# Side-chain replacements in a minibinder against cob(I)yrinic acid a,c-diamide adenosyltransferase

The target is cob(I)yrinic acid a,c-diamide adenosyltransferase from a Clostridiaceae bacterium.

Target sequence: MIHLYTGDGKGKTTAAIGLAIRNLGCNGRILFVQFLKNSETGELNILTELNGITFIRPFMRHKGFIFNLKDKQLMEIKEDIEKGFREIIAVITDSEFSLIVLDEILDVIEMGFLSSNDLINVFDKFSEIEFVITGRKATQCIKDRADYITVMNKEKHPFDKEINARKGIEY

Starting binder sequence: QKRERLNKPITLLSATRDGNFAEVEFELDGKIYYFNLAKKASGVFVGYLLYKDDLYAIILTKDGKLYLERVRKRQ

The two are predicted to dock like this:
């Protein structure tokens, strides 16, 4: 089955981690992929060291804010992400996973680095595996394919009161 | 499990550790590879590469040596 965690609110990645831990506690094997991330977050201190979780962050040549990059730099990121995606498919093919988390893959698709069809082809190829996909927005074809849709809406946030991100809470 | 190490020259060009991951640059068959590796409980860093249609684990040791080891499918 396919779980879609979307919306502008906090909690998408945290919910995916919670389900991964539950599955691990039931003798599951998890592939956890984080796209577009280049920095430390507190959960990595635990997740990368757990037996039964395979953790992958695809390499990207350019660091910093993707919005500030030029067209050539964006094409180079697209090539890196496409290469990483092919390697992720090979990892899934050569191993048995009970749960696969594709964290921020919807944002990768929104930026045009992968297509919605690239993701749907993965679901079709690995129809016996549980998937969690996260990101701010999903295309209608992805929503139509999902079995669970959870939208996390921002009702109130400390940033609206100029409170900055805090270690162990936001990262 | 028994893992077969890739028996070809590999030149580690750079390795930059930053907390739970390491970025590596290495040369294999005259081609430059770039990977982001995740830290394991043992203190090694691991990533994955398709090489000639076979899946390999990329392993960066604590002492800064890099090798590739073939991944086996479960039976």
């Amino acid at each position: 089955m396919i779980h879609l965690y979307t919306g502008d609110g906090k909690g998408k990645t945290t919910a995916a981690i919670g389900l991964a831990i539950r599955n691990l506690g039931c003798n599951g094997r998890i592939l956890f992929v984080q796209f577009l991330k280049n920095s430390e977050t507190g959960e990595l201190n635990i997740l990368t060291e757990l037996n039964g979780i395979t953790f992958i962050r695809p390499f990207m040549r350019h660091k910093g804010f993707i919005f500030n990059l030029k067209d050539k730099q964006l094409m180079e990121i697209k090539e890196d992400i496409e290469k990483g995606f092919r390697e992720i498919i090979a990892v899934i093919t050569d191993s048995e996973f009970s749960l696969i988390v594709l964290d921020e893959i919807l944002d990768v698709i929104e930026m045009g680095f992968l297509s919605s069809n690239d993701l749907i082809n993965v679901f079709d190829k690995f129809s016996e595996i549980e998937f969690v996909i996260t990101g701010r927005k999903a295309t209608q074809c992805i929503k139509d394919r999902a079995d669970y849709i959870t939208v996390m809406n921002k009702e109130k946030h400390p940033f609206d009161k100029e409170i900055n991100a805090r270690k162990g809470i936001e990262y | 499990q028994k893992r077969e190490r890739l028996n070809k020259p590999i030149t580690l060009l750079s390795a930059t550790r930053d907390g739970n991951f390491a970025e590596v640059e290495f040369e294999l068959d005259g081609k430059i590879y770039y990977f982001n590796l995740a830290k394991k409980a043992s203190g090694v860093f691991v990533g994955y590469l398709l090489y000639k249609d076979d899946l390999y684990a990329i392993i960066l040791t604590k002492d800064g040596k890099l090798y590739l080891e073939r991944v086996r499918k479960r039976q």

The structures and binding effects described here may be plausible, but all are computed and none is measured.

## Step 1: aspartate in place of Phe21

With aspartate in place of the binder's Phe21, the modelled interaction gets far weaker than that of the starting design. Phe21 sits on the second strand and, in the starting model, only grazes the target's Glu40 and Arg57. The variant cannot be placed reliably on the target, so its contacts are unknown.

Such light contacts do not account for so large a loss. One possibility is that the site needs a large nonpolar group, and that a short carboxylate is both hard to bury and repelled by Glu40. The starting design remains the incumbent, the best design so far and the basis for the next replacement.

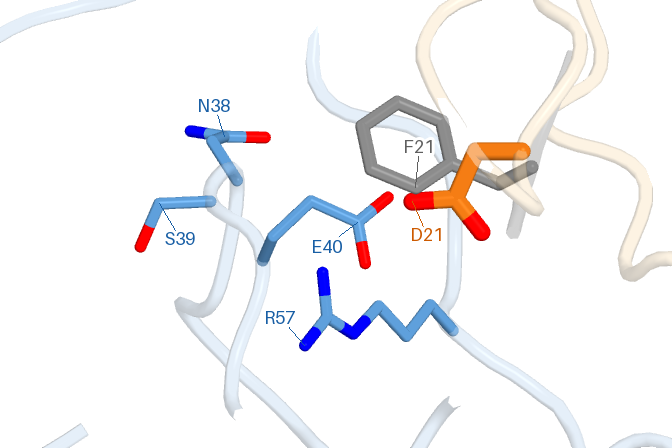
Aspartate (orange) in place of binder Phe21 (gray), with the variant laid onto the earlier design's pose and target Asn38, Ser39, Glu40 and Arg57 in blue. In every panel, a dashed line is a polar contact in that particular model; the discussion ignores those that don't recur across predictions.

## Step 2: lysine in place of Ala41, arginine in place of Lys73

Lysine in place of Ala41 and arginine in place of Lys73, both in binder loops, leave predicted binding about the same. Ala41 rests against the target's Glu49, and the lysine does likewise without forming the salt bridge its charge might suggest. Arg73 stays against the target's Asp94 but lacks the salt bridge that Lys73 makes. Putting opposite charges near each other does not guarantee that they pair, and neither replacement is kept.

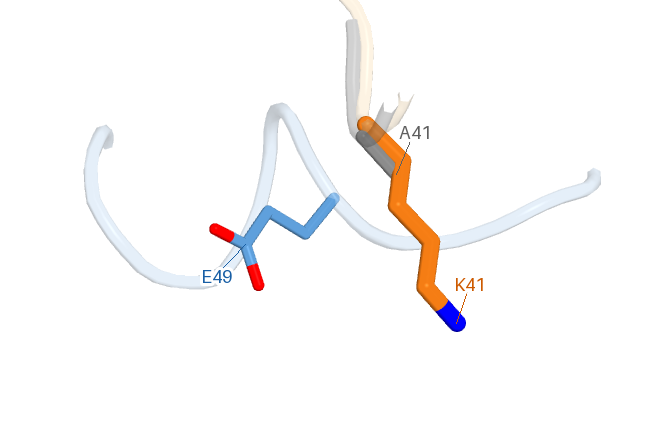
Lysine in place of binder Ala41, beside target Glu49.

## Step 3: arginine in place of Tyr34

Arginine in place of Tyr34, on the binder's third strand, is predicted to stabilize the complex. Both side chains lie against the target's Phe59, so the contacts alone do not explain the gain. A flexible, polar side chain may fit beside that ring more comfortably than a rigid aromatic one, offering its methylene groups while its tip stays in water. The Arg34 design becomes the incumbent.

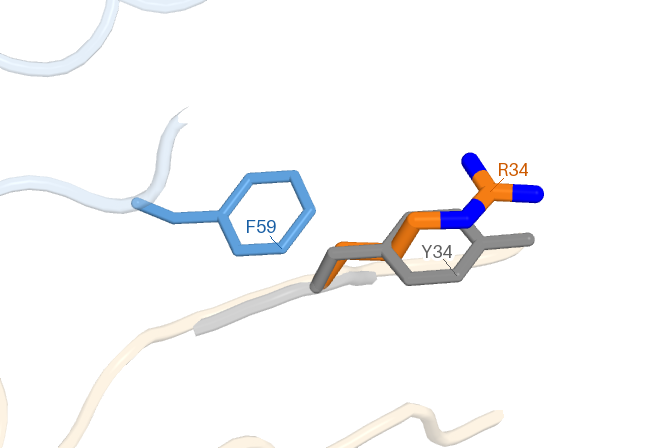
Arginine in place of binder Tyr34, beside target Phe59.

## Step 4: serine in place of Asp18

The modelled interaction is essentially unchanged with serine in place of the binder's Asp18. Either residue at this loop position makes only glancing contact with the target's Glu40. Removing a negative charge near a glutamate could relieve repulsion, but here there seems to be little to relieve. The incumbent keeps Asp18.

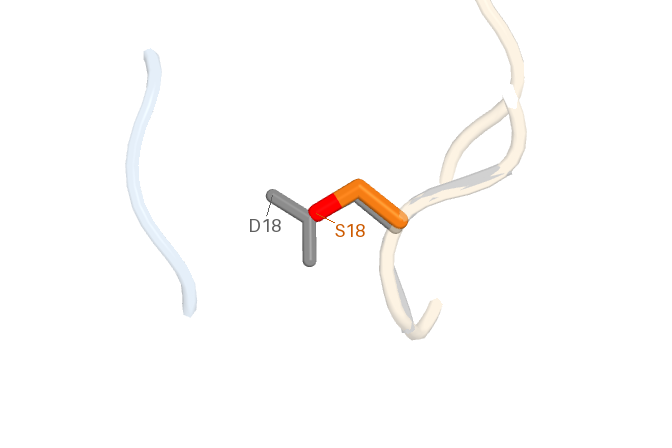
Serine in place of binder Asp18, with no target residue near enough to be drawn.

## Step 5: arginine in place of Lys39, glutamate in place of Leu49

A binder with arginine in place of Lys39 and glutamate in place of Leu49 is predicted to bind more weakly. On the third strand, Lys39 just brushes the target's Thr48, whereas arginine hydrogen-bonds to it and forms a salt bridge with the target's Glu49. On the fourth strand, Leu49 has marginal contact with the target's Glu87. The new glutamate pairs with the target's Lys83 but also brings its charge close to Glu87.

That repulsion, or the cost of stripping water from charged groups, may outweigh the new bonds. The effects of the two replacements cannot be separated, and both are dropped.

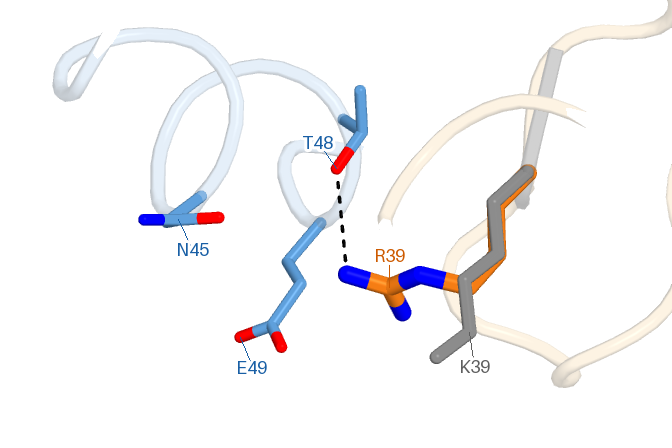
Arginine in place of binder Lys39, with target Asn45, Thr48 and Glu49.

## Step 6: tyrosine in place of Phe21

Tyrosine in place of the binder's Phe21 is predicted to destabilize the complex severely. In the incumbent's model, the phenylalanine nestles against the target's Leu44, Phe55 and Arg57, a closer fit than at the start. The tyrosine variant yields no trustworthy bound arrangement.

The only chemical difference is a hydroxyl group, which suggests that this largely nonpolar site lacks either room or a hydrogen-bond partner for it. An aromatic ring alone appears not to be enough, and Phe21 stays.

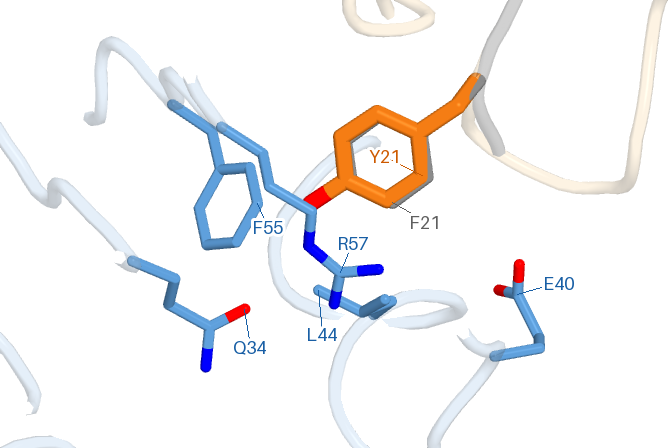
Tyrosine in place of binder Phe21, laid onto the earlier design's pose among target Gln34, Glu40, Leu44, Phe55 and Arg57.

## Step 7: phenylalanine in place of Asn36, asparagine in place of Lys39

When the binder's third strand takes phenylalanine in place of Asn36 and asparagine in place of Lys39, the modelled interaction gets much weaker. In the incumbent, Asn36 hydrogen-bonds to the backbone of the target's Arg57 and leans on its Phe59, while Lys39 scarcely reaches the target's Thr48. How the variant would sit on the target is uncertain.

A phenylalanine side chain is bulkier and cannot make that hydrogen bond, so position 36 is the likelier cause, although this step does not isolate it. Neither replacement carries forward.

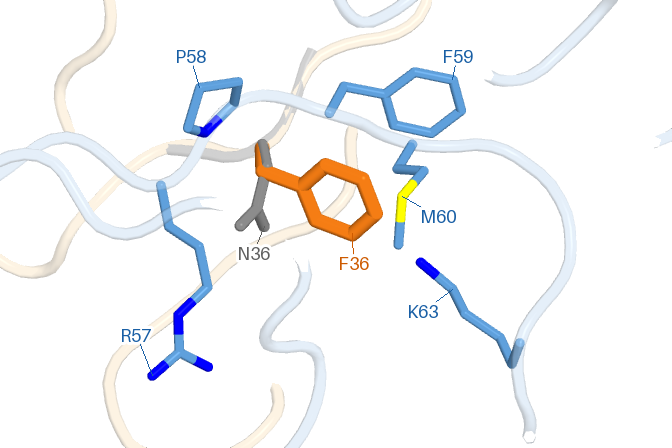
Phenylalanine in place of binder Asn36, laid onto the earlier design's pose near target Arg57, Pro58, Phe59, Met60 and Lys63.

## Step 8: threonine in place of Phe21, histidine in place of Ala41

With threonine in place of Phe21 and histidine in place of Ala41, the binder is predicted to bind far more weakly. The incumbent sets Phe21 against the target's Leu44, Phe55 and Arg57, and Ala41 against the target's Glu49. The variant's placement is too doubtful to assign new contacts.

Threonine is small and partly polar, and probably cannot fill the space the ring leaves. That reading agrees with the aspartate and tyrosine results, though the histidine may contribute too. The incumbent stands.

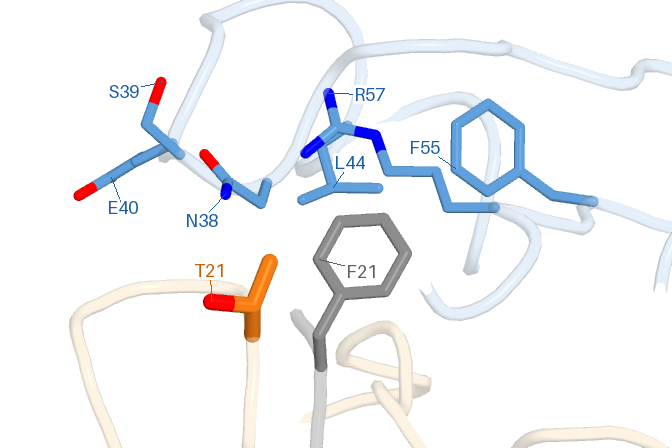
Threonine in place of binder Phe21, with target residues including Glu40, Leu44, Phe55 and Arg57.

## Step 9: phenylalanine in place of Tyr33

Phenylalanine in place of Tyr33, on the binder's third strand, makes the modelled interaction weaker. The tyrosine skims the target's Lys83, and the phenylalanine has no consistent target contact. Elsewhere, the binder's Asn20 loses its hydrogen bond and close contact with the target's Thr48, and the binder's Arg74 comes near the like-charged target Arg29.

The local change is small, so the loss may reflect a shift in how the whole binder sits. Tyr33 is retained.

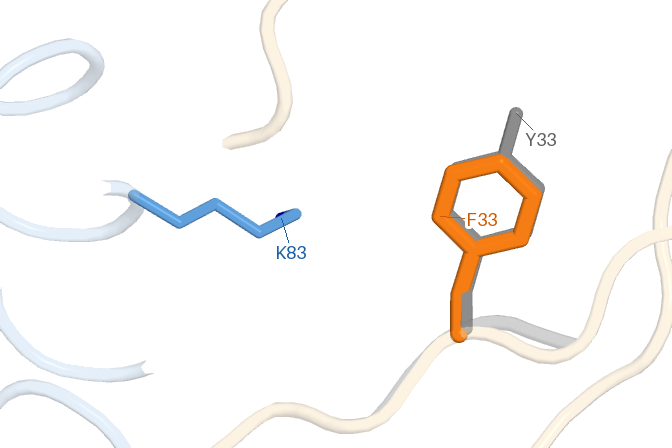
Phenylalanine in place of binder Tyr33, near target Lys83.

## Step 10: threonine in place of Asn20, methionine in place of Leu49

With threonine in place of Asn20 and methionine in place of Leu49, the binder is predicted to bind more tightly. From its loop, Asn20 hydrogen-bonds to the target's Glu40, Asn45 and Thr48 and lies against Glu40, Leu44 and Thr48. Threonine keeps the bond to Asn45 and the packing with Leu44 and Thr48, and gives up the rest. Met49, like the leucine, hardly meets the target's Glu87.

Nearby, the binder's Ala38 settles against the target's Thr48, and the binder's Lys39 gains a backbone hydrogen bond to the same residue. On the other hand, binder Asn36 loses its packing with target Phe59, and binder Asp18 approaches the like charge of target Glu40.

The compact, branched threonine may let the third strand seat better at Thr48, but a contribution from methionine cannot be excluded. Both replacements enter the incumbent.

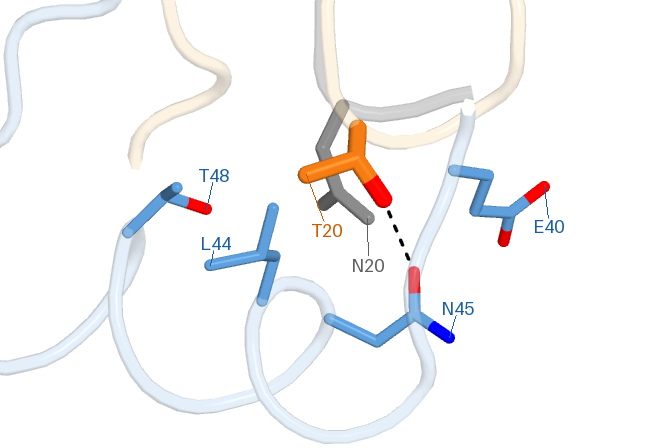
Threonine in place of binder Asn20, with target Glu40, Leu44, Asn45 and Thr48.

## Step 11: serine in place of Phe35

The modelled interaction gets stronger with serine in place of Phe35 on the binder's third strand. The phenylalanine presses against the target's Glu87. Serine leaves that contact and only grazes the target's Phe59, while the neighbouring binder residue Asn36 regains its fit against Phe59.

A nonpolar ring is a poor partner for a carboxylate, so removing it may leave Glu87 better hydrated and give the strand room to settle. Ser35 is carried forward.

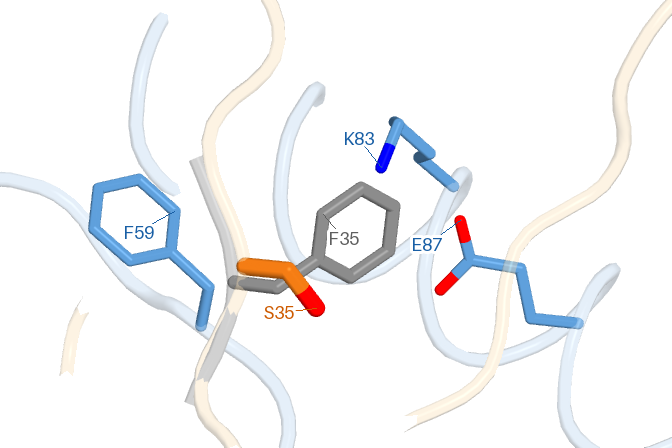
Serine in place of binder Phe35, with target Phe59, Lys83 and Glu87.

## Step 12: serine in place of Asp18, on the current incumbent

Serine in place of the binder's Asp18 again makes no appreciable difference to predicted binding. This time the aspartate lies close to the negative charge of the target's Glu40, which serine only brushes. The binder's Thr20 also loses its hydrogen bond to the target's Asn45. The relieved repulsion and the lost bond may cancel, or both may be minor. Asp18 stays.

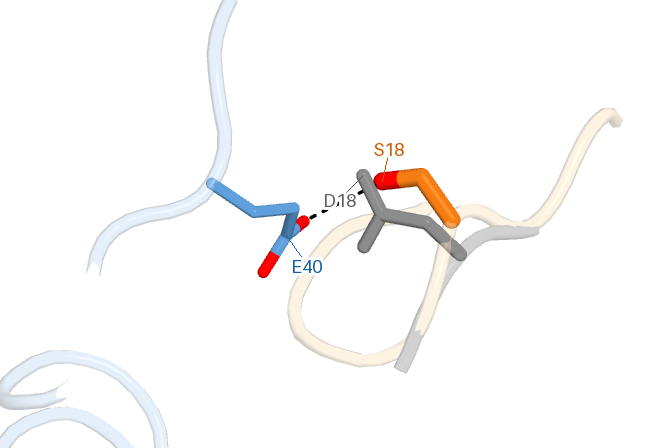
Serine in place of binder Asp18, near target Glu40.

## Step 13: histidine in place of Arg74

Histidine in place of Arg74, near the binder's C terminus, leaves the predicted stability of the complex about level. The arginine lies along the target's Glu96 and forms a salt bridge with it, whereas histidine makes only faint contact with the target's Asp94 and Glu96. A salt bridge near a chain end probably adds little, since water competes for both charges. The incumbent keeps Arg74.

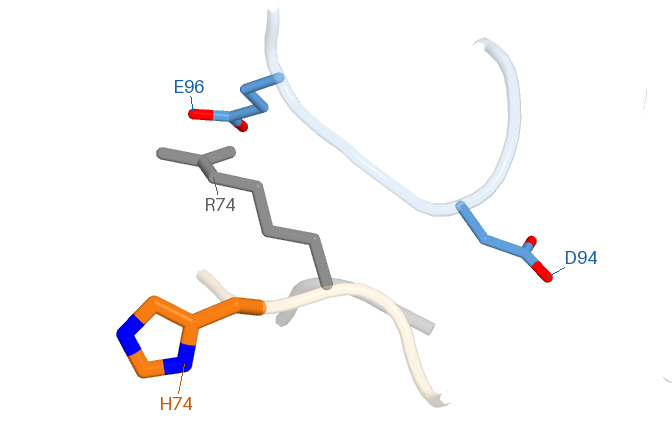
Histidine in place of binder Arg74, with target Asp94 and Glu96.

## Step 14: arginine in place of Ala38

Arginine in place of Ala38, on the binder's third strand, is predicted to destabilize the complex greatly. The alanine's methyl group sits against the target's Thr48, and arginine reaches both Thr48 and the target's Phe55. However, the binder's Thr20 loses its hold on the target's Leu44, Asn45 and Thr48, and the binder's Arg34 ends up near the positive charge of the target's Arg61.

The long side chain seems to act as a wedge, gaining contact for itself while displacing the nearby loop. Ala38 is retained.

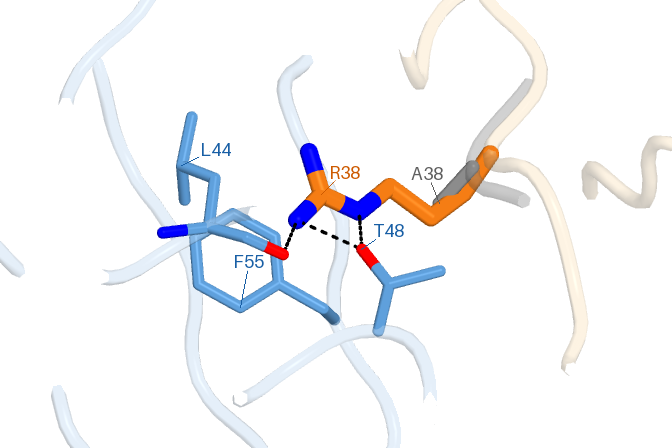
Arginine in place of binder Ala38, with target Leu44, Thr48 and Phe55.

## Step 15: glutamate in place of Asn36, isoleucine in place of Tyr48

A binder carrying glutamate in place of Asn36 and isoleucine in place of Tyr48 is predicted to bind much more weakly. The glutamate forms a salt bridge with the target's Arg57, but lacks the asparagine's hydrogen bond to that residue's backbone and its contact with the target's Phe59. On the fourth strand, Tyr48 covers the target's Thr54, Ile56 and Val91. Isoleucine keeps Ile56 and Val91 but trades Thr54 for Glu87.

The binder's Leu50 also parts from the target's Arg86, while binder Phe21 meets target Thr48 and binder Lys40 hydrogen-bonds to that threonine's backbone. This suggests that the sheet shifts into a poorer fit. Either replacement could be responsible, and neither is kept.

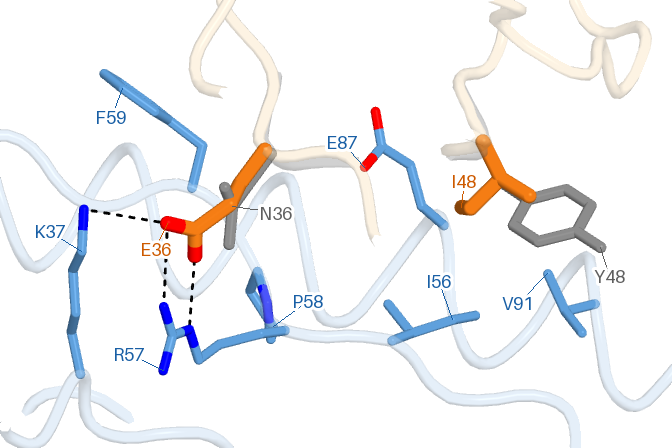
Isoleucine in place of binder Tyr48 and glutamate in place of binder Asn36, with target residues including Ile56, Arg57, Phe59, Glu87 and Val91.

## Step 16: glutamine in place of Arg34

With glutamine in place of the binder's Arg34, the modelled interaction holds roughly steady. Glutamine rests against the target's Phe59, as arginine does. The earlier gain over tyrosine therefore probably depends little on positive charge, and more on the flexible, polar character that these two residues share. Arg34 remains.

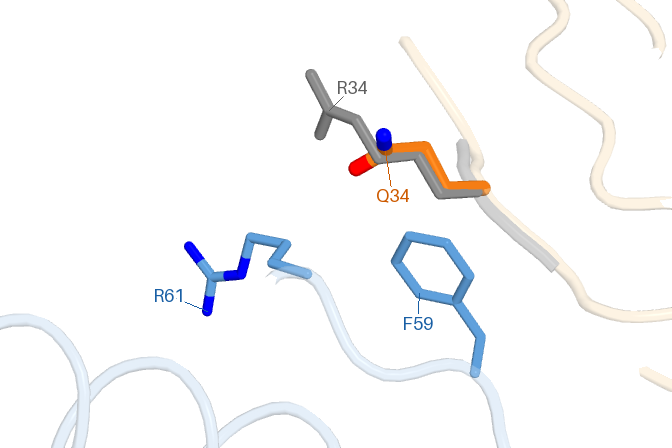
Glutamine in place of binder Arg34, with target Phe59 and Arg61.

## The resulting design

The best design overall is the incumbent from step 11, which is predicted to bind far more tightly than the start and has a confidently modelled interface. It carries threonine in place of Asn20, arginine in place of Tyr34, serine in place of Phe35 and methionine in place of Leu49.

Final binder sequence: QKRERLNKPITLLSATRDGTFAEVEFELDGKIYRSNLAKKASGVFVGYMLYKDDLYAIILTKDGKLYLERVRKRQ

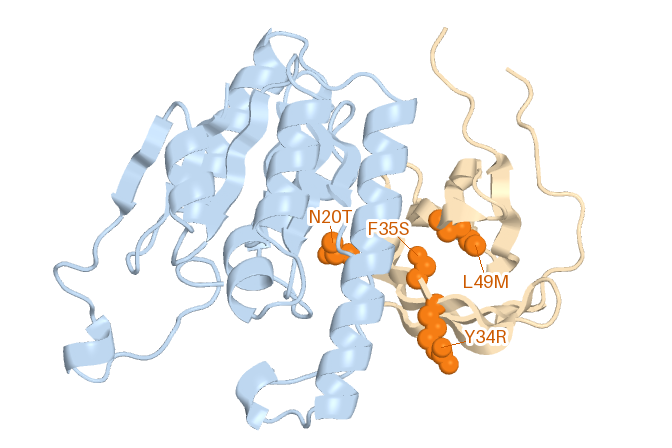
The whole final complex, with the target in pale blue, the binder in pale orange and the side chains that differ from the start as orange spheres.

## What this target wants from a binder

Around the target's Leu44, Thr48 and Phe55, the predictions favor a close, largely nonpolar fit. The binder supplies phenylalanine at position 21, a small alanine at 38 and threonine at 20, although the threonine's benefit is seen only together with Met49. Every variant lacking Phe21 is predicted to bind far more weakly, even the one with tyrosine.

Around the target's Arg57 and Phe59, they favor a flexible polar residue such as arginine or glutamine at binder position 34 and a small serine at 35. Asparagine at 36 bonds to the target's backbone. The binder's Tyr48, Leu50 and Leu55 cover the target surface that includes Ile56, Ala90 and Val91. Asn36 and Tyr48 look worth keeping, though they are replaced only in pairs of edits, and the two leucines are untested. Tyrosine is preferred to phenylalanine at binder position 33 despite its slight contact.

The predictions argue against a long, charged residue at binder position 38, against the original aromatic rings at 34 and 35, and tentatively against an acid at 49 near the target's Glu87. Adjusting charged or peripheral side chains at binder positions 18, 73 and 74 changes little, and the variants that gain salt bridges fare worse overall. Preserving the close fit of the sheet and the Thr20 loop appears to matter more than adding charge pairs.